A lone tyrosine is the only aromatic residue in this binding site on the human guanine nucleotide-binding protein G(T) subunit gamma-T1. It sits near one end of a helical strip of valines and cysteines, bordered by charged side chains.

Target: PVINIEDLTEKDKLKMEVDQLKKEVTLERMLVSKCCEEVRDYVEERSGEDPLVKGIPEDKNPFKELKGGC

Starting minibinder, 81 residues: PSEASRMKILIAIYLARLERASSPEEVASILEDFADDIRRNGLSERLARMLEENAEVVARRPDDWREFRDLFIDGFSEVLS

Nothing here was measured: the structures and effects on binding are computed guesses, though presumably sensible ones. Each set of edits was made on the working design, the best one so far, and was kept only if it scored above it.

## Design 1: L71I

Binder L71, in helix 4, rested against target V32. With L71I, the design scored level with the start. Isoleucine keeps the size and hydrophobicity of leucine, which may be why, but the modelled complex was too uncertain to assign contacts.

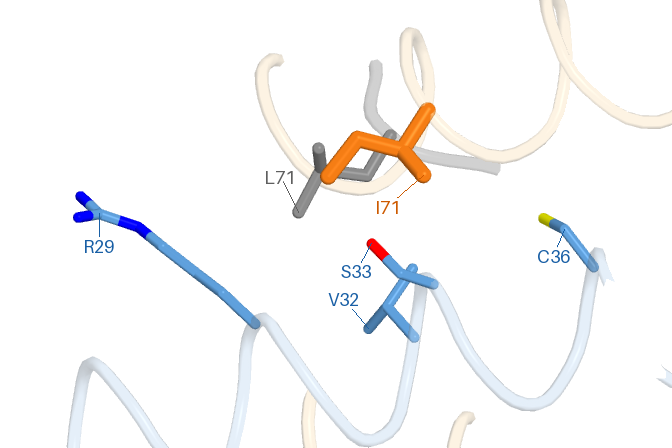
L71I beside target R29, V32, S33 and C36, with the old side chain gray, the new one orange and target residues blue. In every panel, a dashed line is a polar contact in that particular model; the description keeps to bonds found in a majority of the models.

## Design 2: E3N/S44Y/R61K/G75V

Binder E3 hydrogen-bonded to target Y42 and paired with target R46, while binder S44 leaned on the same tyrosine. Binder R61 formed salt bridges with target E24 and E28, and binder G75 grazed target C36. The calculation disfavored the combined edits and gave no reliable placement. Losing the charge at position 3 or adding bulk could have hurt, but no edit can be singled out.

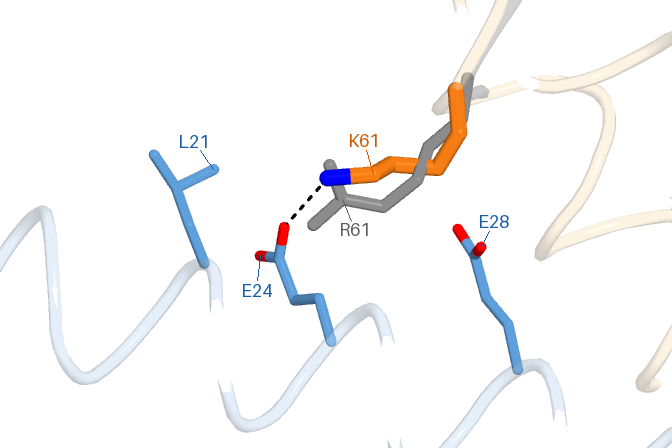
R61K with target L21, E24 and E28.

## Design 3: M50F/N54Q

In helix 3, binder M50 lay across target K34, C35 and E38, and binder N54 hydrogen-bonded to the backbone of target L31 and V32. M50F/N54Q left predicted binding about the same. The new contacts were uncertain, although both edits kept their position's character, one hydrophobic and the other an amide.

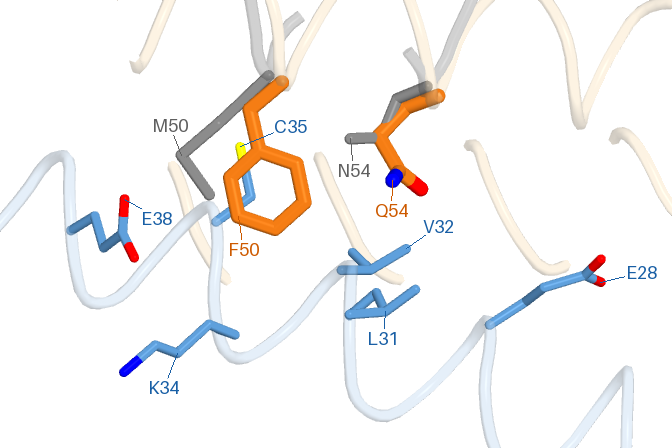
M50F/N54Q among target L31, V32, K34, C35 and E38.

## Design 4: M50E/R61Y/G75V/E78F

These edits replaced binder M50 on target C35, binder R61 at target E24 and E28, binder G75 near target C36, and binder E78, which paired with target R40. Together they were expected to reduce affinity. No dependable geometry emerged, but removing salt bridges and placing an acid near target E38 are plausible costs.

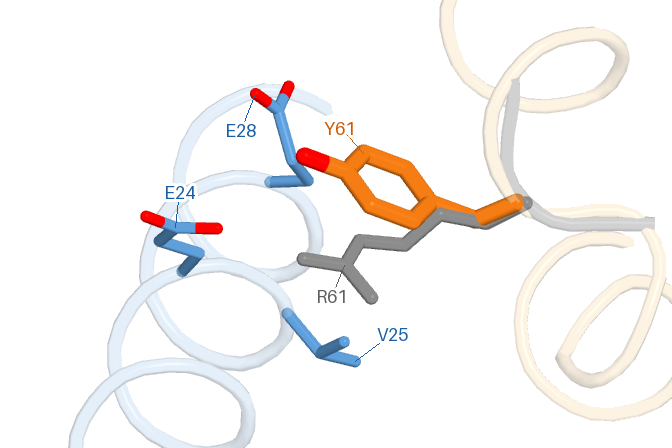
R61Y near target E24, V25 and E28, with the old binder overlaid on the new pose.

## Design 5: E53I

Binder E53, in helix 3, only brushed target L31. The calculation was indifferent to E53I and could not place the binder firmly. The position may be too peripheral for a hydrophobic side chain to bury much surface.

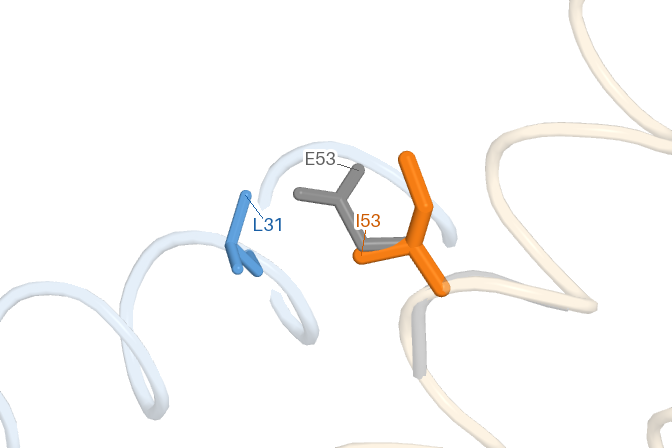
E53I beside target L31, with the old binder overlaid on the new pose.

## Design 6: N54E

N54E put an acid in place of the binder amide that bonded to the backbone of target L31 and V32. It scored below the working design, with its contacts unresolved. Unlike asparagine, or the glutamine tolerated in design 3, glutamate cannot donate a hydrogen bond to a backbone carbonyl, and its charge probably suits this nonpolar patch poorly.

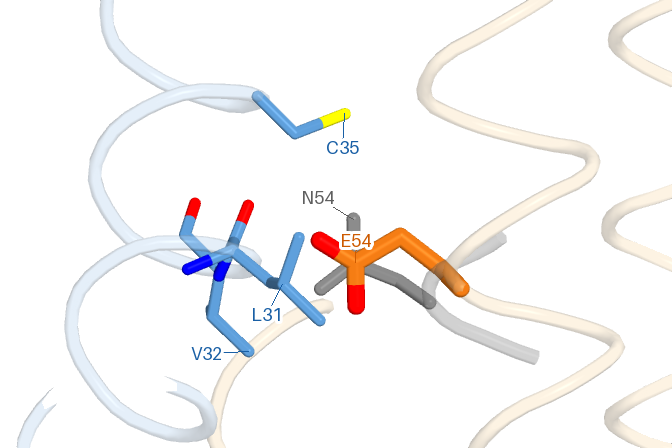
N54E with target L31, V32 and C35.

## Design 7: E3W

E3W swapped the helix 1 glutamate that engaged target Y42 and R46 for a large aromatic ring. Predicted affinity hardly moved. Where the ring settled was unclear, but the result suggests that the salt bridge was dispensable at this stage.

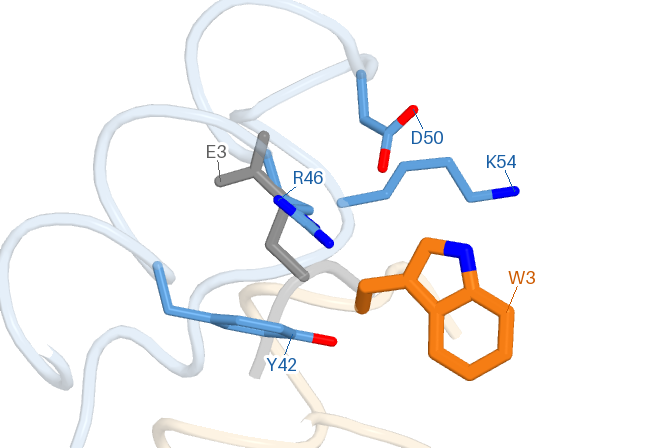
E3W with target Y42, R46, D50 and K54.

## Design 8: F72S/F76T

In helix 4, binder F72 covered target V32 and C35, and binder F76 met target C36. Making both small and polar was neither favored nor disfavored. The lost packing would ordinarily carry a cost, and with no trustworthy model of the complex, the tie went unexplained.

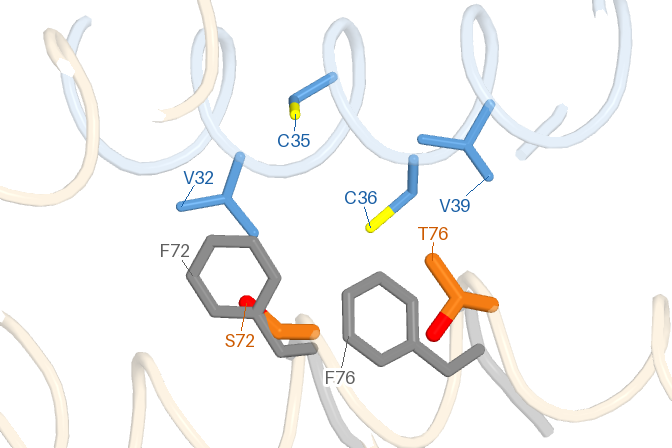
F72S/F76T facing target V32, C35, C36 and V39.

## Design 9: I11W

Binder I11, in helix 1, sat against target V39. I11W was predicted to diminish binding. The binder's placement was doubtful, but tryptophan may be too large for this spot, crowding either the target or the binder's own helices.

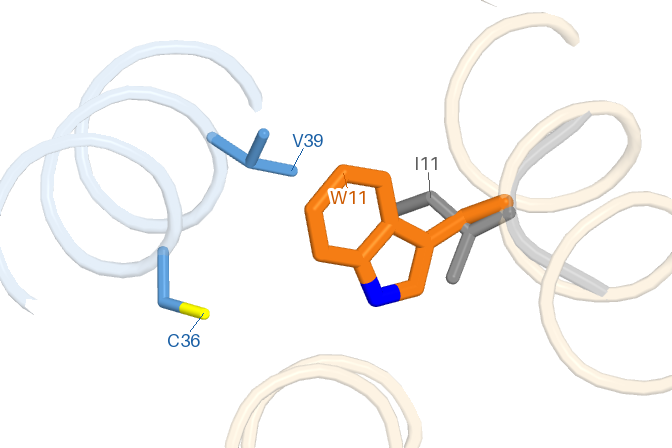
I11W near target C36 and V39, with the old binder overlaid on the new pose.

## Design 10: L71V

L71V shortened the binder leucine that touched target V32. It scored on a par with the working design, without a well-defined binding mode. Taken with design 1, this suggests that the position accepts aliphatic side chains of slightly different shapes.

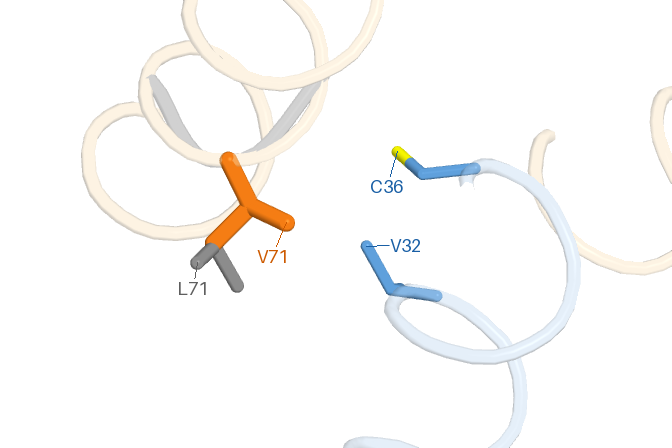
L71V near target V32 and C36, with the old binder overlaid on the new pose.

## Design 11: E3D/D70N

Binder E3 reached target Y42 and R46, whereas binder D70, in helix 4, had no consistent partner. E3D/D70N made no appreciable difference to predicted binding.

The shorter D3 still touched both target residues but lost the hydrogen bond and salt bridge, and N70 stayed clear of the target. Elsewhere, binder K8 and E19 picked up target K54 and K64, respectively, while binder R61 lost its salt bridge to target E24 and binder E78 its bridge to target R40. Gains and losses may have cancelled out.

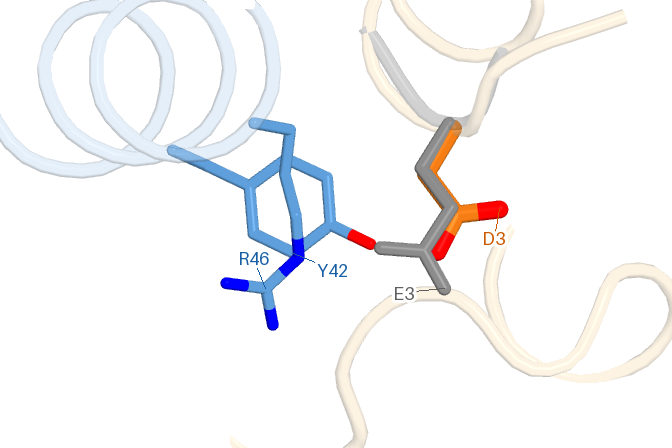
E3D beside target Y42 and R46, with the old binder overlaid on the new pose.

## Design 12: D64L/L71I

Binder D64, in the loop before helix 4, made no lasting contact, and binder L71 lay on target V32. D64L/L71I was expected to enhance affinity and replaced the start as the working design.

L64 now reached target V25, and I71 stayed on target V32. Some packing was lost, between binder N54, F76 and V79 and target L31, C36 and V39, respectively. Because L71I alone had been neutral, D64L probably drove the gain, by extending hydrophobic coverage and perhaps by removing an acid near target E24 and E28.

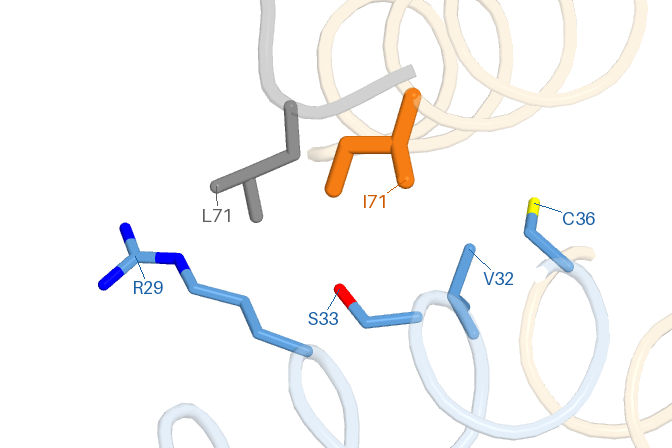
L71I with target R29, V32, S33 and C36.

## Design 13: A4D/I11Y/I71Y/E78T

Binder A4 nestled against target V43 and R46, binder I11 and I71 touched target V39 and V32, and binder E78 paired with target R40. The edited design scored far below the working design and had no credible docked position. A charge and bulky rings along the valine strip may have spoiled the fit, in line with I11W, though the effects cannot be separated.

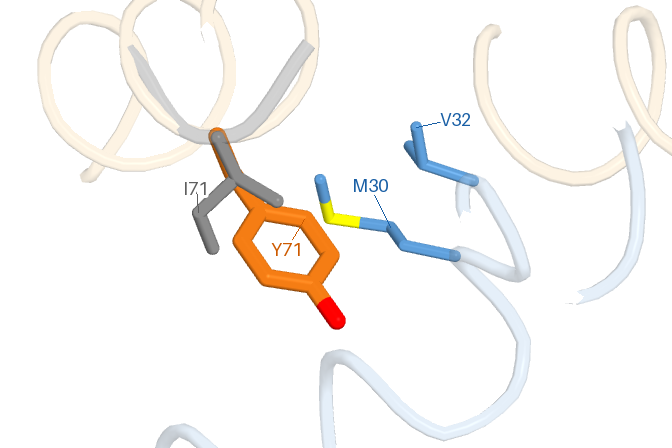
I71Y near target M30 and V32, with the old binder overlaid on the new pose.

## Design 14: R61H

From its loop, binder R61 bridged to target E24 and E28. R61H was about neutral in the calculation. H61 lay against target E28 and hydrogen-bonded to it, the binder's N-terminal end gained contacts with target L52, G55 and P57, and binder N54 left target V32. The new interactions may have offset the missing salt bridges.

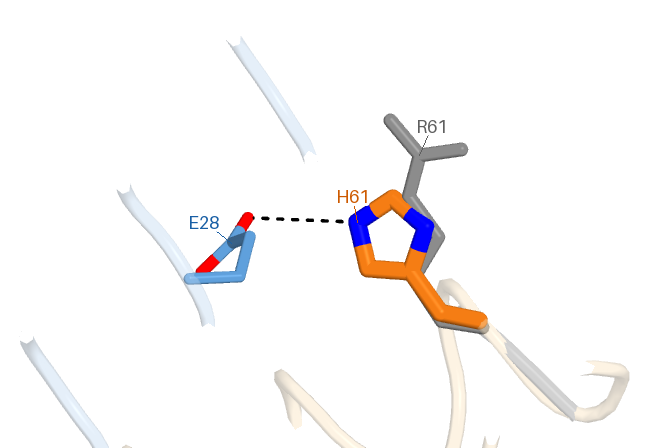
R61H beside target E28, with the old binder overlaid on the new pose.

## Design 15: L51F

Binder L51, in helix 3, contacted target C35. Expected affinity held steady with L51F. The ring reached target V39 as well as C35, but binder F72 came off that cysteine and binder R61 lost target E24. The added bulk seemed to redistribute packing without improving it.

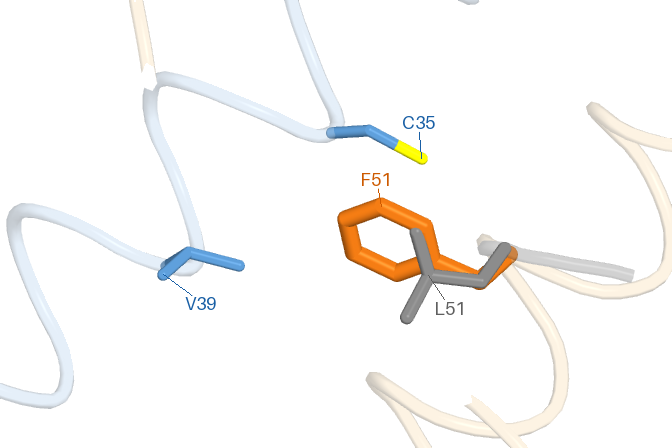
L51F against target C35 and V39.

## Design 16: P1S

P1, at the binder's N-terminus, had no stable contact with the target. P1S was favored by the calculation and carried forward. The backbone of S1 hydrogen-bonded to the backbone of target R46, while binder E3 gave up its hydrogen bond to target Y42. Removing the proline ring probably freed the terminus to make this main-chain contact.

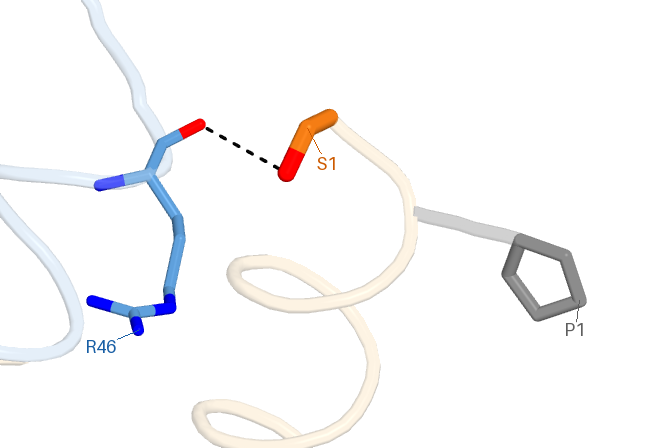
P1S beside target R46, with the old binder overlaid on the new pose.

## Design 17: V57I/D63R/E67D/F72L

Binder V57 touched target E28, binder D63 had no regular partner, binder E67 paired with target R29, and binder F72 now spanned target V32, C35 and C36. The set was predicted to boost binding, and all its edits were kept.

I57 added target L31, D67 held the salt bridge, R63 made no steady contact, and L72 retained only target V32. Binder I71 gained target S33, and binder F76 returned to target C36. Smaller side chains may have let helix 4 settle closer, but the credit belongs to the group.

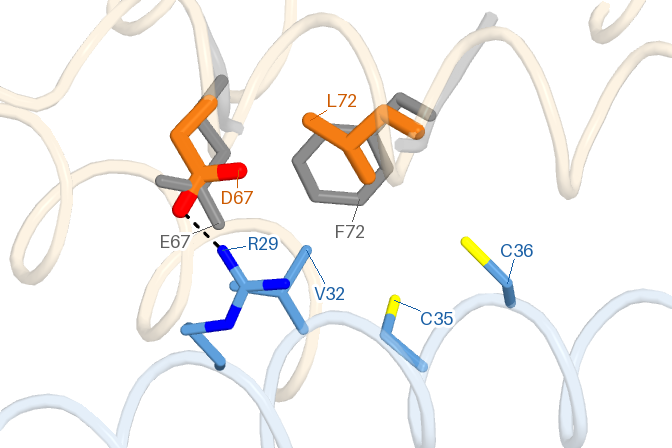
E67D/F72L with target R29, V32, C35 and C36.

## The final design

Design 17 was the best overall. Carrying P1S/V57I/D63R/D64L/E67D/L71I/F72L, it scored far above the start, and its interface was modelled with confidence.

Final sequence: SSEASRMKILIAIYLARLERASSPEEVASILEDFADDIRRNGLSERLARMLEENAEIVARRPRLWRDFRDILIDGFSEVLS

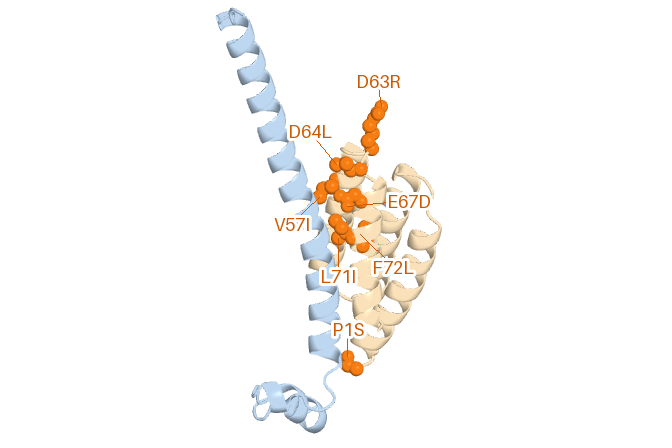
The whole final complex, with the target pale blue, the binder pale orange and side chains that differ from the start as orange spheres.

## What the target wants

The predictions favored moderately sized hydrophobic side chains along the target's nonpolar strip. Binder L64 covered target V25, binder I57 met target L31, and binder F68, I71 and L72 gathered around target V32. Further along, binder L47, M50, L51 and I11 covered target C35 and V39, and binder M7 lay on target Y42 and V43. The clearest predicted gains came with leucine at 64 and with serine at 1, whose backbone bonded to target R46.

At the edges, the favored design matched charges: binder R60 and R61 faced the target's E24 and E28 patch, binder R46 faced target E38, and binder D67 and E3 faced target R29 and R46. Positions 3 and 61 nevertheless tolerated some substitution.

The calculations argued against an acid at binder position 54, where a neutral amide was accepted, and against a large ring at 11. A charge at 4 or 50, tyrosine at 71 and valine at 75 also deserve caution, although they appeared only within disfavored combinations.